A tyrosine on a helix of Prp, the ribosomal processing cysteine protease from Eubacteriales, is the landmark of this site. The starting antibody Fv gathers its heavy-chain loops around that ring, while its light chain lies along a nearby loop and strand. All structures and binding effects here are computed, and none of these antibodies has been made or assayed.

Target: MISVIFQRKEEKIVSFNISGHAESVDEGYDLVCCAVSAISITIANGITEILNIDAPTKVKDGFLSLCLEGISKAKVEECQVLLETMLLGLKNVEYSYGDYINIIVEEV

Starting Fv: VH: QVQLVQSGAEVKKPGASVKVSCKAFGYTSTLYRMHWVRQAPGQGLEWVGWILMLNGLTNYAQKFQGRVTMTRDTSISTAYMELSRLRSDDTAVYYCAREHLEYNGLDIWGQGTMVTVSS VL: DIQMTQSPSSVSASVGDRVTIACRASESIIRALNWYQQRPGKAPQLLIYAASNLVSGVPSRFSGSGSGTDFTLTINSLQPEDFATYYCQQFYGSSWTFGGGTKLEIK

Here is the predicted structure of the unmutated complex.
């Protein structure tokens, strides 16, 4: 199962962490993992490459995280459309494939 | 204002079917899953299932597989739950409830529909 | 399905008391747990989401804690309006389960 954790502070999304594998198929191409990767990597790249915000990110097999710690409030605000869109997109995947992905939003 | 309004109370005989409606007001219902939860008199909450309002995808509790059908009409923002082959232990209040997009919890509940199954 | 076991099934307490209600999942649900309050004759209301986060407008005397399989709801300084039945509910995966409920009675 893919575990997705978003963290909010003062109503703003300030981080996300994605880990695990969906295991929706036995052969090496997992459609749920592909959908999650496409949405999350696109949004992460939107923040770093389009908005030019130097947000700490980690990427490795079965793991992606992004954190806005140390980023100015103005730049955090610029990320919100992208981060809210990511949350909504992943919720749509969870609604259809809820046995393979779990999303939690936490307050910090 | 956001609210869910359900159809009125029903009295049915064993072996019949019942169809309960739930109309959504004040929000875009297609973005949400609608859940059905029942409560027998003096008993706890029992999850029946959900329907994704956008495309009609459903998931039912195993106990109700083969007896429950959830549908929706997006043009009037209305969800339906039909329970067939009724028996006396199906007597309960049936609630519809909206799943909040972030909480993964039921934040808006209908008023409930009493379904009584008696011979 | 993931089973949710609540304890106690009922508890009597006085106004001003601290009350703790337990909920146990049959397997790890990480933090995918919600708490509801149901007053007599009313629909349930969501109190706490993701184990520990208060829904907007819920009094701060309510708190939730736990992770994995063991969770608690705590009410500090019990008030007369807290007389209700409390349910936990898991959302780990597409099939949901409620606990059996804990009825809180005011002495």
């Amino acid at each position: 199962m893919i575990s997705v954790i978003f963290q909010r502070k003062e109503e703003k999304i300030v981080s996300f962490n994605i880990s695990g594998h969906a295991e929706s198929v036995d052969e090496g191409y997992d459609l749920v993992c592909c959908a999650v990767s496409a949405i999350s990597i696109t949004i992460a790249n939107g923040i770093t490459e389009i908005l030019n915000i130097d947000a700490p990110t980690k990427v490795k097999d079965g793991f992606l995280s992004l954190c806005l710690e140390g980023i100015s409030k103005a730049k955090v605000e610029e990320c919100q459309v992208l981060l809210e869109t990511m949350l909504l997109g992943l919720k749509n995947v969870e609604y259809s494939y809820g046995d393979y992905i779990n999303i939690i939003v936490e307050e910090v | 204002q956001v609210q869910l309004v359900q159809s009125g109370a029903e009295v049915k005989k064993p072996g019949a079917s019942v169809k309960v409606s739930c109309k959504a007001f004040g929000y875009t219902s297609t973005l949400y899953r609608m859940h059905w939860v029942r409560q027998a008199p003096g008993q706890g909450l029992e999850w029946v299932g959900w329907i994704l309002m956008l495309n009609g995808l459903t998931n039912y509790a195993q106990k109700f597989q083969g007896r429950v059908t959830m549908t929706r009409d997006t043009s009037i923002s209305t969800a339906y739950m039909e329970l067939s082959r009724l028996r006396s232990d199906d007597t309960a209040v049936y609630y519809c409830a909206r799943e909040h997009l972030e909480y993964n919890g039921l934040d808006i509940w209908g008023q409930g529909t009493m379904v009584t199954v008696s011979s | 399905d993931i089973q949710m076991t609540q304890s106690p099934s009922s508890v009597s307490a006085s106004v001003g008391d601290r009350v703790t209600i337990a909920c146990r999942a049959s397997e790890s649900i990480i933090r995918a747990l919600n708490w509801y309050q149901q007053r007599p004759g009313k629909a349930p209301q969501l109190l706490i989401y993701a184990a520990s986060n208060l829904v907007s407008g819920v009094p701060s005397r309510f708190s939730g804690s736990g992770s994995g399989t063991d969770f608690t709801l705590t009410i500090n300084s019990l008030q007369p309006e807290d007389f209700a039945t409390y349910y936990c509910q898991q959302f780990y995966g597409s099939s949901w389960t409620f606990g059996g409920g804990t009825k809180l009675e005011i002495k």

Binder residues carry H: or L: for the heavy or light chain, and target residues have no prefix. Numbering is sequential along each chain rather than by an antibody scheme.

## Round 1: L:Ser52

Arginine in place of L:Ser52, in CDR-L2, has a large positive predicted effect, and this design becomes the current lead. The serine has no stable partner, whereas the arginine reaches Glu106 on the target's last strand and forms a salt bridge, a plausible source of the gain. Elsewhere, L:Ile30 settles against Ile104, while H:Asn104 and L:Asn53 lose their hydrogen bonds to the target backbone.

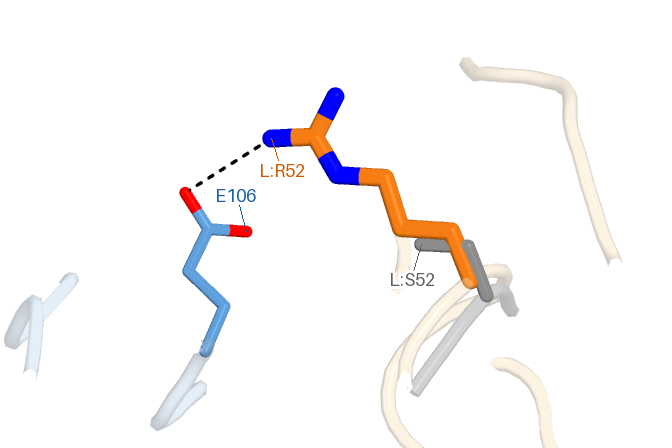
Arginine (orange) in place of L:Ser52 (gray), with the target's Glu106 in blue. These views use one predicted model apiece and draw its polar contacts as dashes; the text counts only contacts that most of the models share.

## Round 2: L:Ser94

With aspartate in place of L:Ser94, in CDR-L3, the predicted effect is negative, so serine stays. The serine hydrogen-bonds to Asp99 and the backbone of Gly98 in a target loop. Aspartate still rests on Gly98 but loses those bonds and brings its charge close to Asp99, which probably repels it. The backbone bond from L:Phe91 to Asn102 goes too.

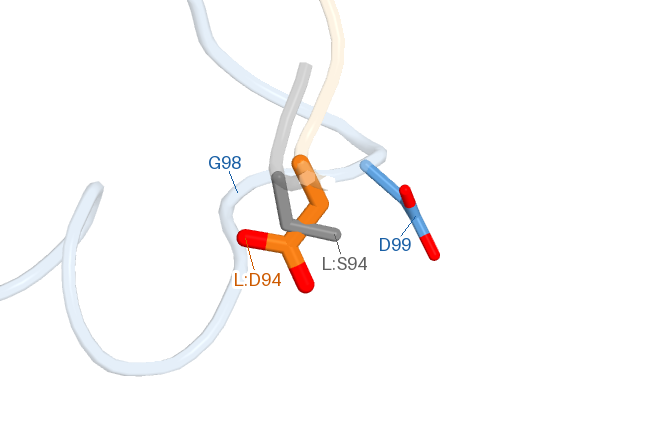
Aspartate in place of L:Ser94, with Gly98 and Asp99.

## Round 3: H:Tyr32 and H:Leu101

Glycine in place of H:Tyr32 comes with phenylalanine in place of H:Leu101. The predicted effect is positive, and both enter the current lead. In CDR-H1, the tyrosine has no lasting contact and the glycine only grazes Tyr95. In CDR-H3, phenylalanine keeps the leucine's contact with Tyr95 and backbone bond to Lys91, and also spreads over Leu87, Leu88 and Lys91. H:Asn104 regains its bond to the Ile103 backbone. Fuller cover of this largely nonpolar helix face is a likely explanation, though the round cannot separate the mutations.

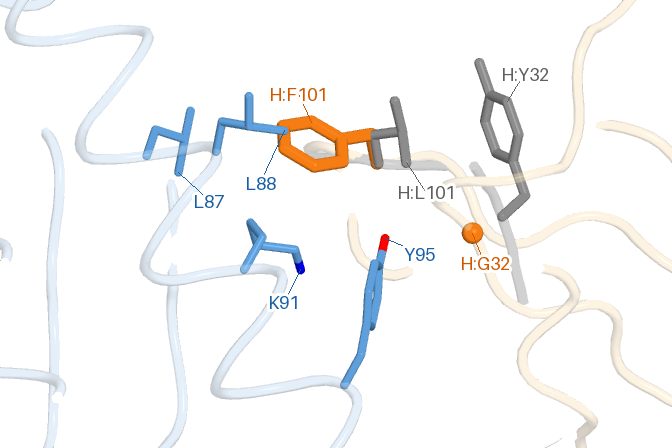
Phenylalanine in place of H:Leu101 and glycine in place of H:Tyr32, with Leu87, Leu88, Lys91 and Tyr95.

## Round 4: H:Gly32 and L:Ala50

Glutamine in place of H:Gly32, together with leucine in place of L:Ala50, gives a strongly negative predicted effect. Neither is kept. In the current lead, the glycine brushes Tyr95, and the alanine brushes Ile104 and Val105. The mutant cannot be placed reliably on the target, so there are no new contacts to read. Crowding by either larger side chain is only a guess.

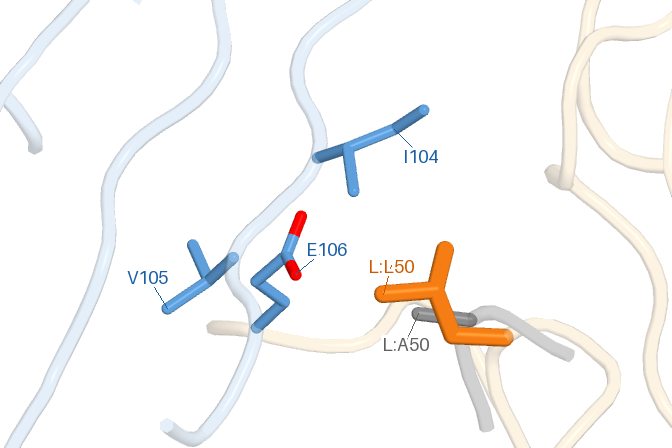
Leucine in place of L:Ala50, with Ile104, Val105 and Glu106.

## Round 5: H:Glu102

Aspartate in place of H:Glu102, in CDR-H3, has a positive predicted effect and is carried forward. Both acids lie against Arg8 and Val105 and form a salt bridge with Arg8, so the local contacts do not explain the gain. The shorter side chain may let the Fv sit differently: H:Trp50 now meets Tyr95, and H:Leu57 moves there from Ser96. Meanwhile, H:Asn104 releases Ile103 and L:Asn53 leaves Glu106.

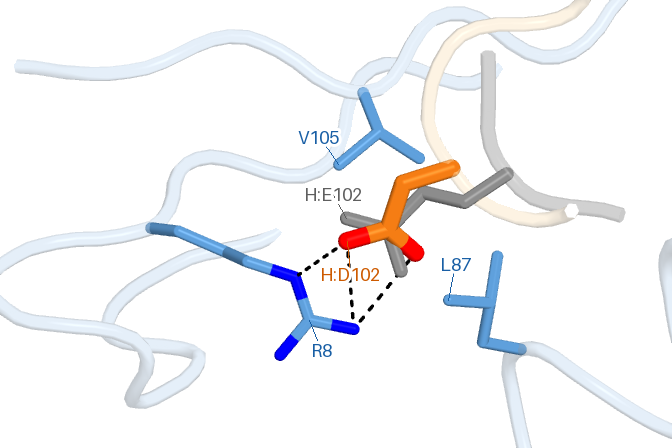
Aspartate in place of H:Glu102, with Arg8, Leu87 and Val105.

## Round 6: H:Trp50 and H:Phe101

For aspartate in place of H:Trp50 and proline in place of H:Phe101, the predicted effect is negative and large, and the current lead stands. The original rings both lie on the helix, tryptophan at Tyr95 and phenylalanine at Leu87, Leu88 and Lys91. No trustworthy arrangement emerges for the mutant. Lost aromatic surface, a poorly accommodated charge or a proline-constrained loop could each contribute.

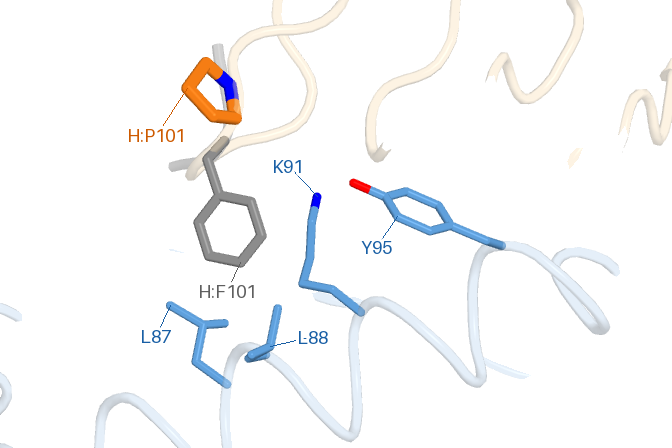
Proline in place of H:Phe101, with Leu87, Leu88, Lys91 and Tyr95.

## Round 7: H:Leu57 and L:Ser94

Isoleucine in place of H:Leu57 and arginine in place of L:Ser94 are together about neutral in predicted effect, and are not adopted. Where leucine leans on Tyr95, isoleucine only skims it and Ser96. Arginine exchanges the serine's Gly98 contact and Asp99 hydrogen bond for packing and a salt bridge with Asp99. The changes may cancel, or each may matter little.

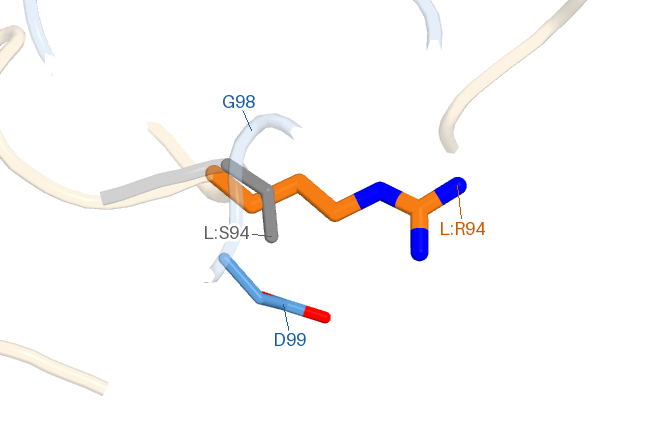
Arginine in place of L:Ser94, with Gly98 and Asp99.

## Round 8: L:Ala32

Putting isoleucine in place of L:Ala32, in CDR-L1, has a negative predicted effect, so alanine remains. Alanine sits against Ile104, and isoleucine reaches Asn102 as well. The light chain gains polar contacts, including the L:Arg52 salt bridge to Glu106, which has lapsed in the current lead. However, L:Ile30 leaves Ile104, and H:Trp50 and H:Leu57 leave Tyr95. The added bulk seems to shift the Fv at the expense of more useful nonpolar packing.

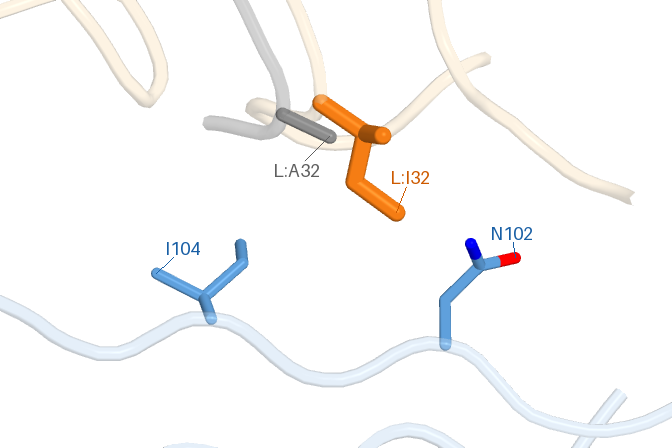
Isoleucine in place of L:Ala32, with Asn102 and Ile104.

## Round 9: H:Leu31 and H:Arg33

CDR-H1 takes glutamine in place of H:Leu31 and tyrosine in place of H:Arg33. The predicted effect is negative, and both are dropped. Glutamine trades the leucine's contact with Leu88 for a backbone hydrogen bond to Tyr95, while tyrosine lies against Tyr95 as the arginine does. H:Trp50 and H:Leu57 again lose Tyr95, and L:Ser94 loses Gly98. Lost packing may outweigh the new contacts, but neither mutation can be singled out.

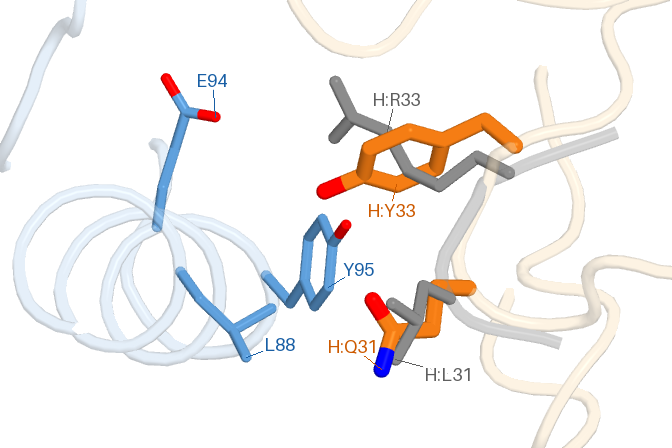
Glutamine in place of H:Leu31 and tyrosine in place of H:Arg33, with Leu88, Glu94 and Tyr95.

## Round 10: L:Ser94

Lysine in place of L:Ser94 has essentially no predicted effect, and serine is retained. Lysine lies along Gly98 and Asp99, without the serine's hydrogen bond and without a salt bridge. A nearby opposite charge does not guarantee an ion pair.

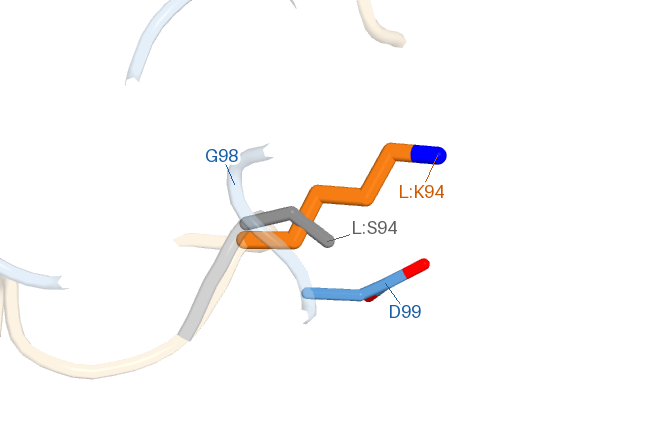
Lysine in place of L:Ser94, with Gly98 and Asp99.

## Round 11: H:Arg33

With valine in place of H:Arg33, the predicted effect is neutral and the current lead is unchanged. Both side chains rest against Tyr95, suggesting that this position supplies nonpolar contact and that its charge is dispensable.

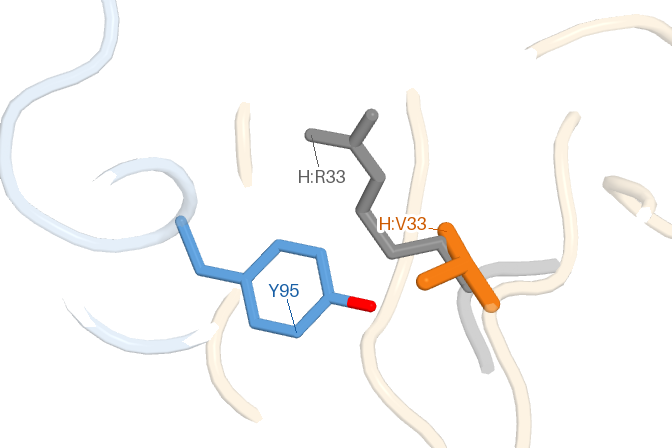
Valine in place of H:Arg33, with Tyr95.

## Round 12: H:Phe101

Asparagine in place of H:Phe101 produces a negative predicted effect and is set aside. The backbone bond to Lys91 survives, but the small polar side chain gives up the packing on Leu87, Leu88 and Lys91, probably the main cost. Next door, H:Asp102 gains a backbone bond to Lys91 but comes near the like charge of Glu84.

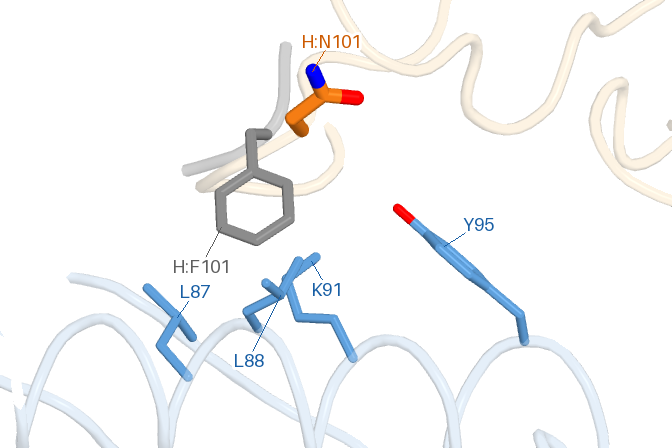
Asparagine in place of H:Phe101, with Leu87, Leu88, Lys91 and Tyr95.

## Round 13: L:Tyr92

Phenylalanine in place of L:Tyr92, in CDR-L3, is neutral in predicted effect, so tyrosine stays. Either residue contacts Met1 and Asn102 and bonds to Asn102 through its backbone. The hydroxyl appears to add little.

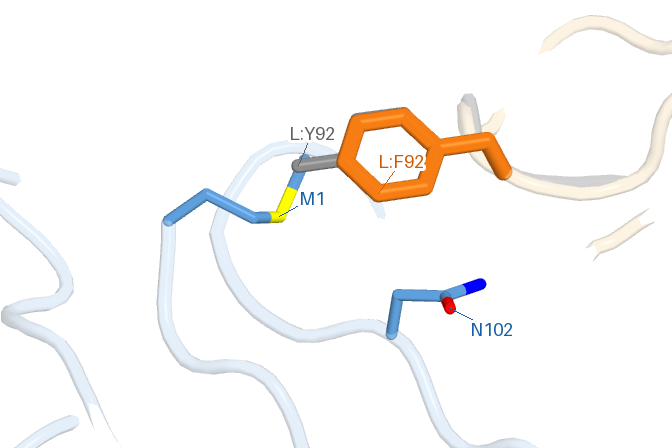
Phenylalanine in place of L:Tyr92, with Met1 and Asn102.

## Round 14: L:Ser94

Arginine in place of L:Ser94, this time alone, has a negligible predicted effect and is not kept. It lies over Gly98 and Asp99 and replaces the serine's hydrogen bond to Asp99 with one to the Ser96 backbone, apparently an even trade. The salt bridge of round 7 does not recur.

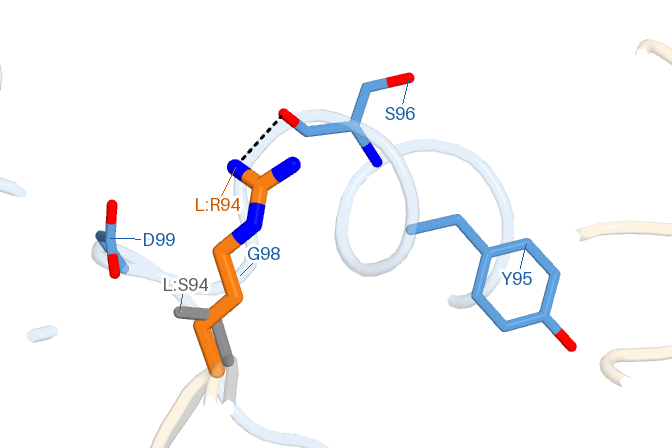
Arginine in place of L:Ser94, with Tyr95, Ser96, Gly98 and Asp99.

## Round 15: H:Phe101

When glycine stands in place of H:Phe101, the predicted effect is negative, and phenylalanine remains. The helix packing and backbone bond give way to a faint touch on Lys91. H:Asp102 also leaves Val105 and nears Glu84, and H:Asn104 loses its bond to Lys91. The ring probably helps position the loop as well as cover the helix.

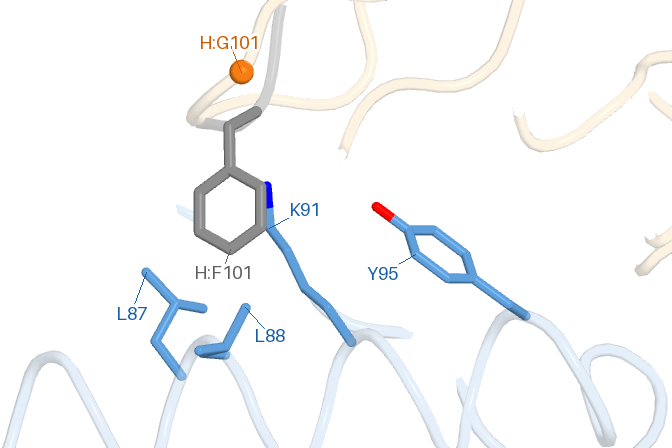
Glycine in place of H:Phe101, with Leu87, Leu88, Lys91 and Tyr95.

## Round 16: H:Phe101

Tyrosine in place of H:Phe101 gives a neutral predicted effect, leaving the current lead as it is. It preserves the packing on Leu87, Leu88 and Lys91 and the backbone bond to Lys91. It adds a hydrogen bond to the Leu88 backbone, while H:Asn104 loses its bond to Lys91. The shared aromatic ring seems to be what counts.

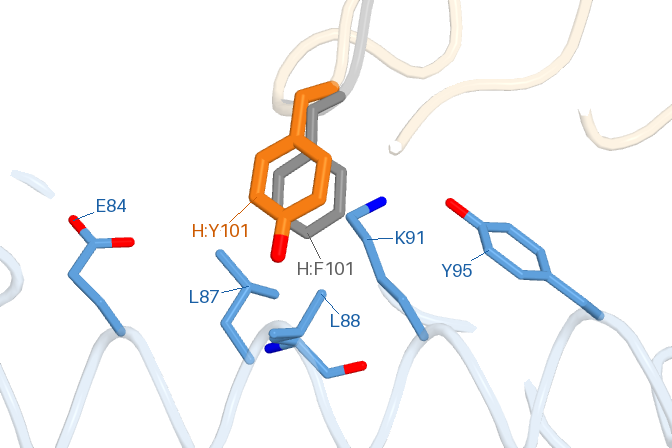
Tyrosine in place of H:Phe101, with Glu84, Leu87, Leu88, Lys91 and Tyr95.

## What the predictions favor

The best design overall is the one from round 5, with a large positive predicted effect relative to the start. It carries L:Arg52, H:Gly32, H:Phe101 and H:Asp102, and its interface is modelled with confidence.

Final Fv: VH: QVQLVQSGAEVKKPGASVKVSCKAFGYTSTLGRMHWVRQAPGQGLEWVGWILMLNGLTNYAQKFQGRVTMTRDTSISTAYMELSRLRSDDTAVYYCAREHFDYNGLDIWGQGTMVTVSS VL: DIQMTQSPSSVSASVGDRVTIACRASESIIRALNWYQQRPGKAPQLLIYAARNLVSGVPSRFSGSGSGTDFTLTINSLQPEDFATYYCQQFYGSSWTFGGGTKLEIK

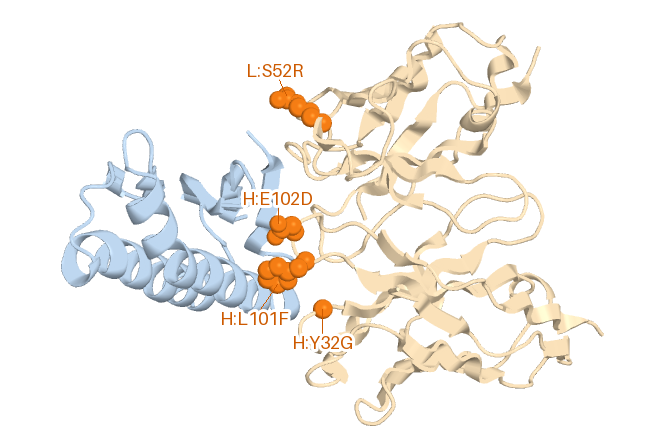
The final complex, with the target pale blue, the binder pale orange and side chains that differ from the start as orange spheres.

On the helix, the predictions favor broad nonpolar cover. That means phenylalanine or tyrosine at H:101 over Leu87, Leu88 and Lys91, with H:Leu31 beside Leu88 and H:Trp50, H:Leu52 and H:Leu57 around Tyr95. At H:33, valine serves as well as arginine. Facing Arg8, aspartate is preferred to glutamate at H:102.

Along the last strand, they favor a small residue at L:32, with L:Ile30 and L:Phe91 on Ile104 and an aromatic ring at L:92 against Met1 and Asn102. Positive charge suits the area around Glu106. L:Arg52 brings the largest predicted gain, although it is L:Arg31 that holds the salt bridge in the final model. L:94 accepts serine, lysine or arginine.

The predictions argue against an acid at L:94 beside Asp99, extra bulk at L:32, and glycine or asparagine at H:101. They also disfavor designs that gain hydrogen bonds while giving up the packing around Tyr95.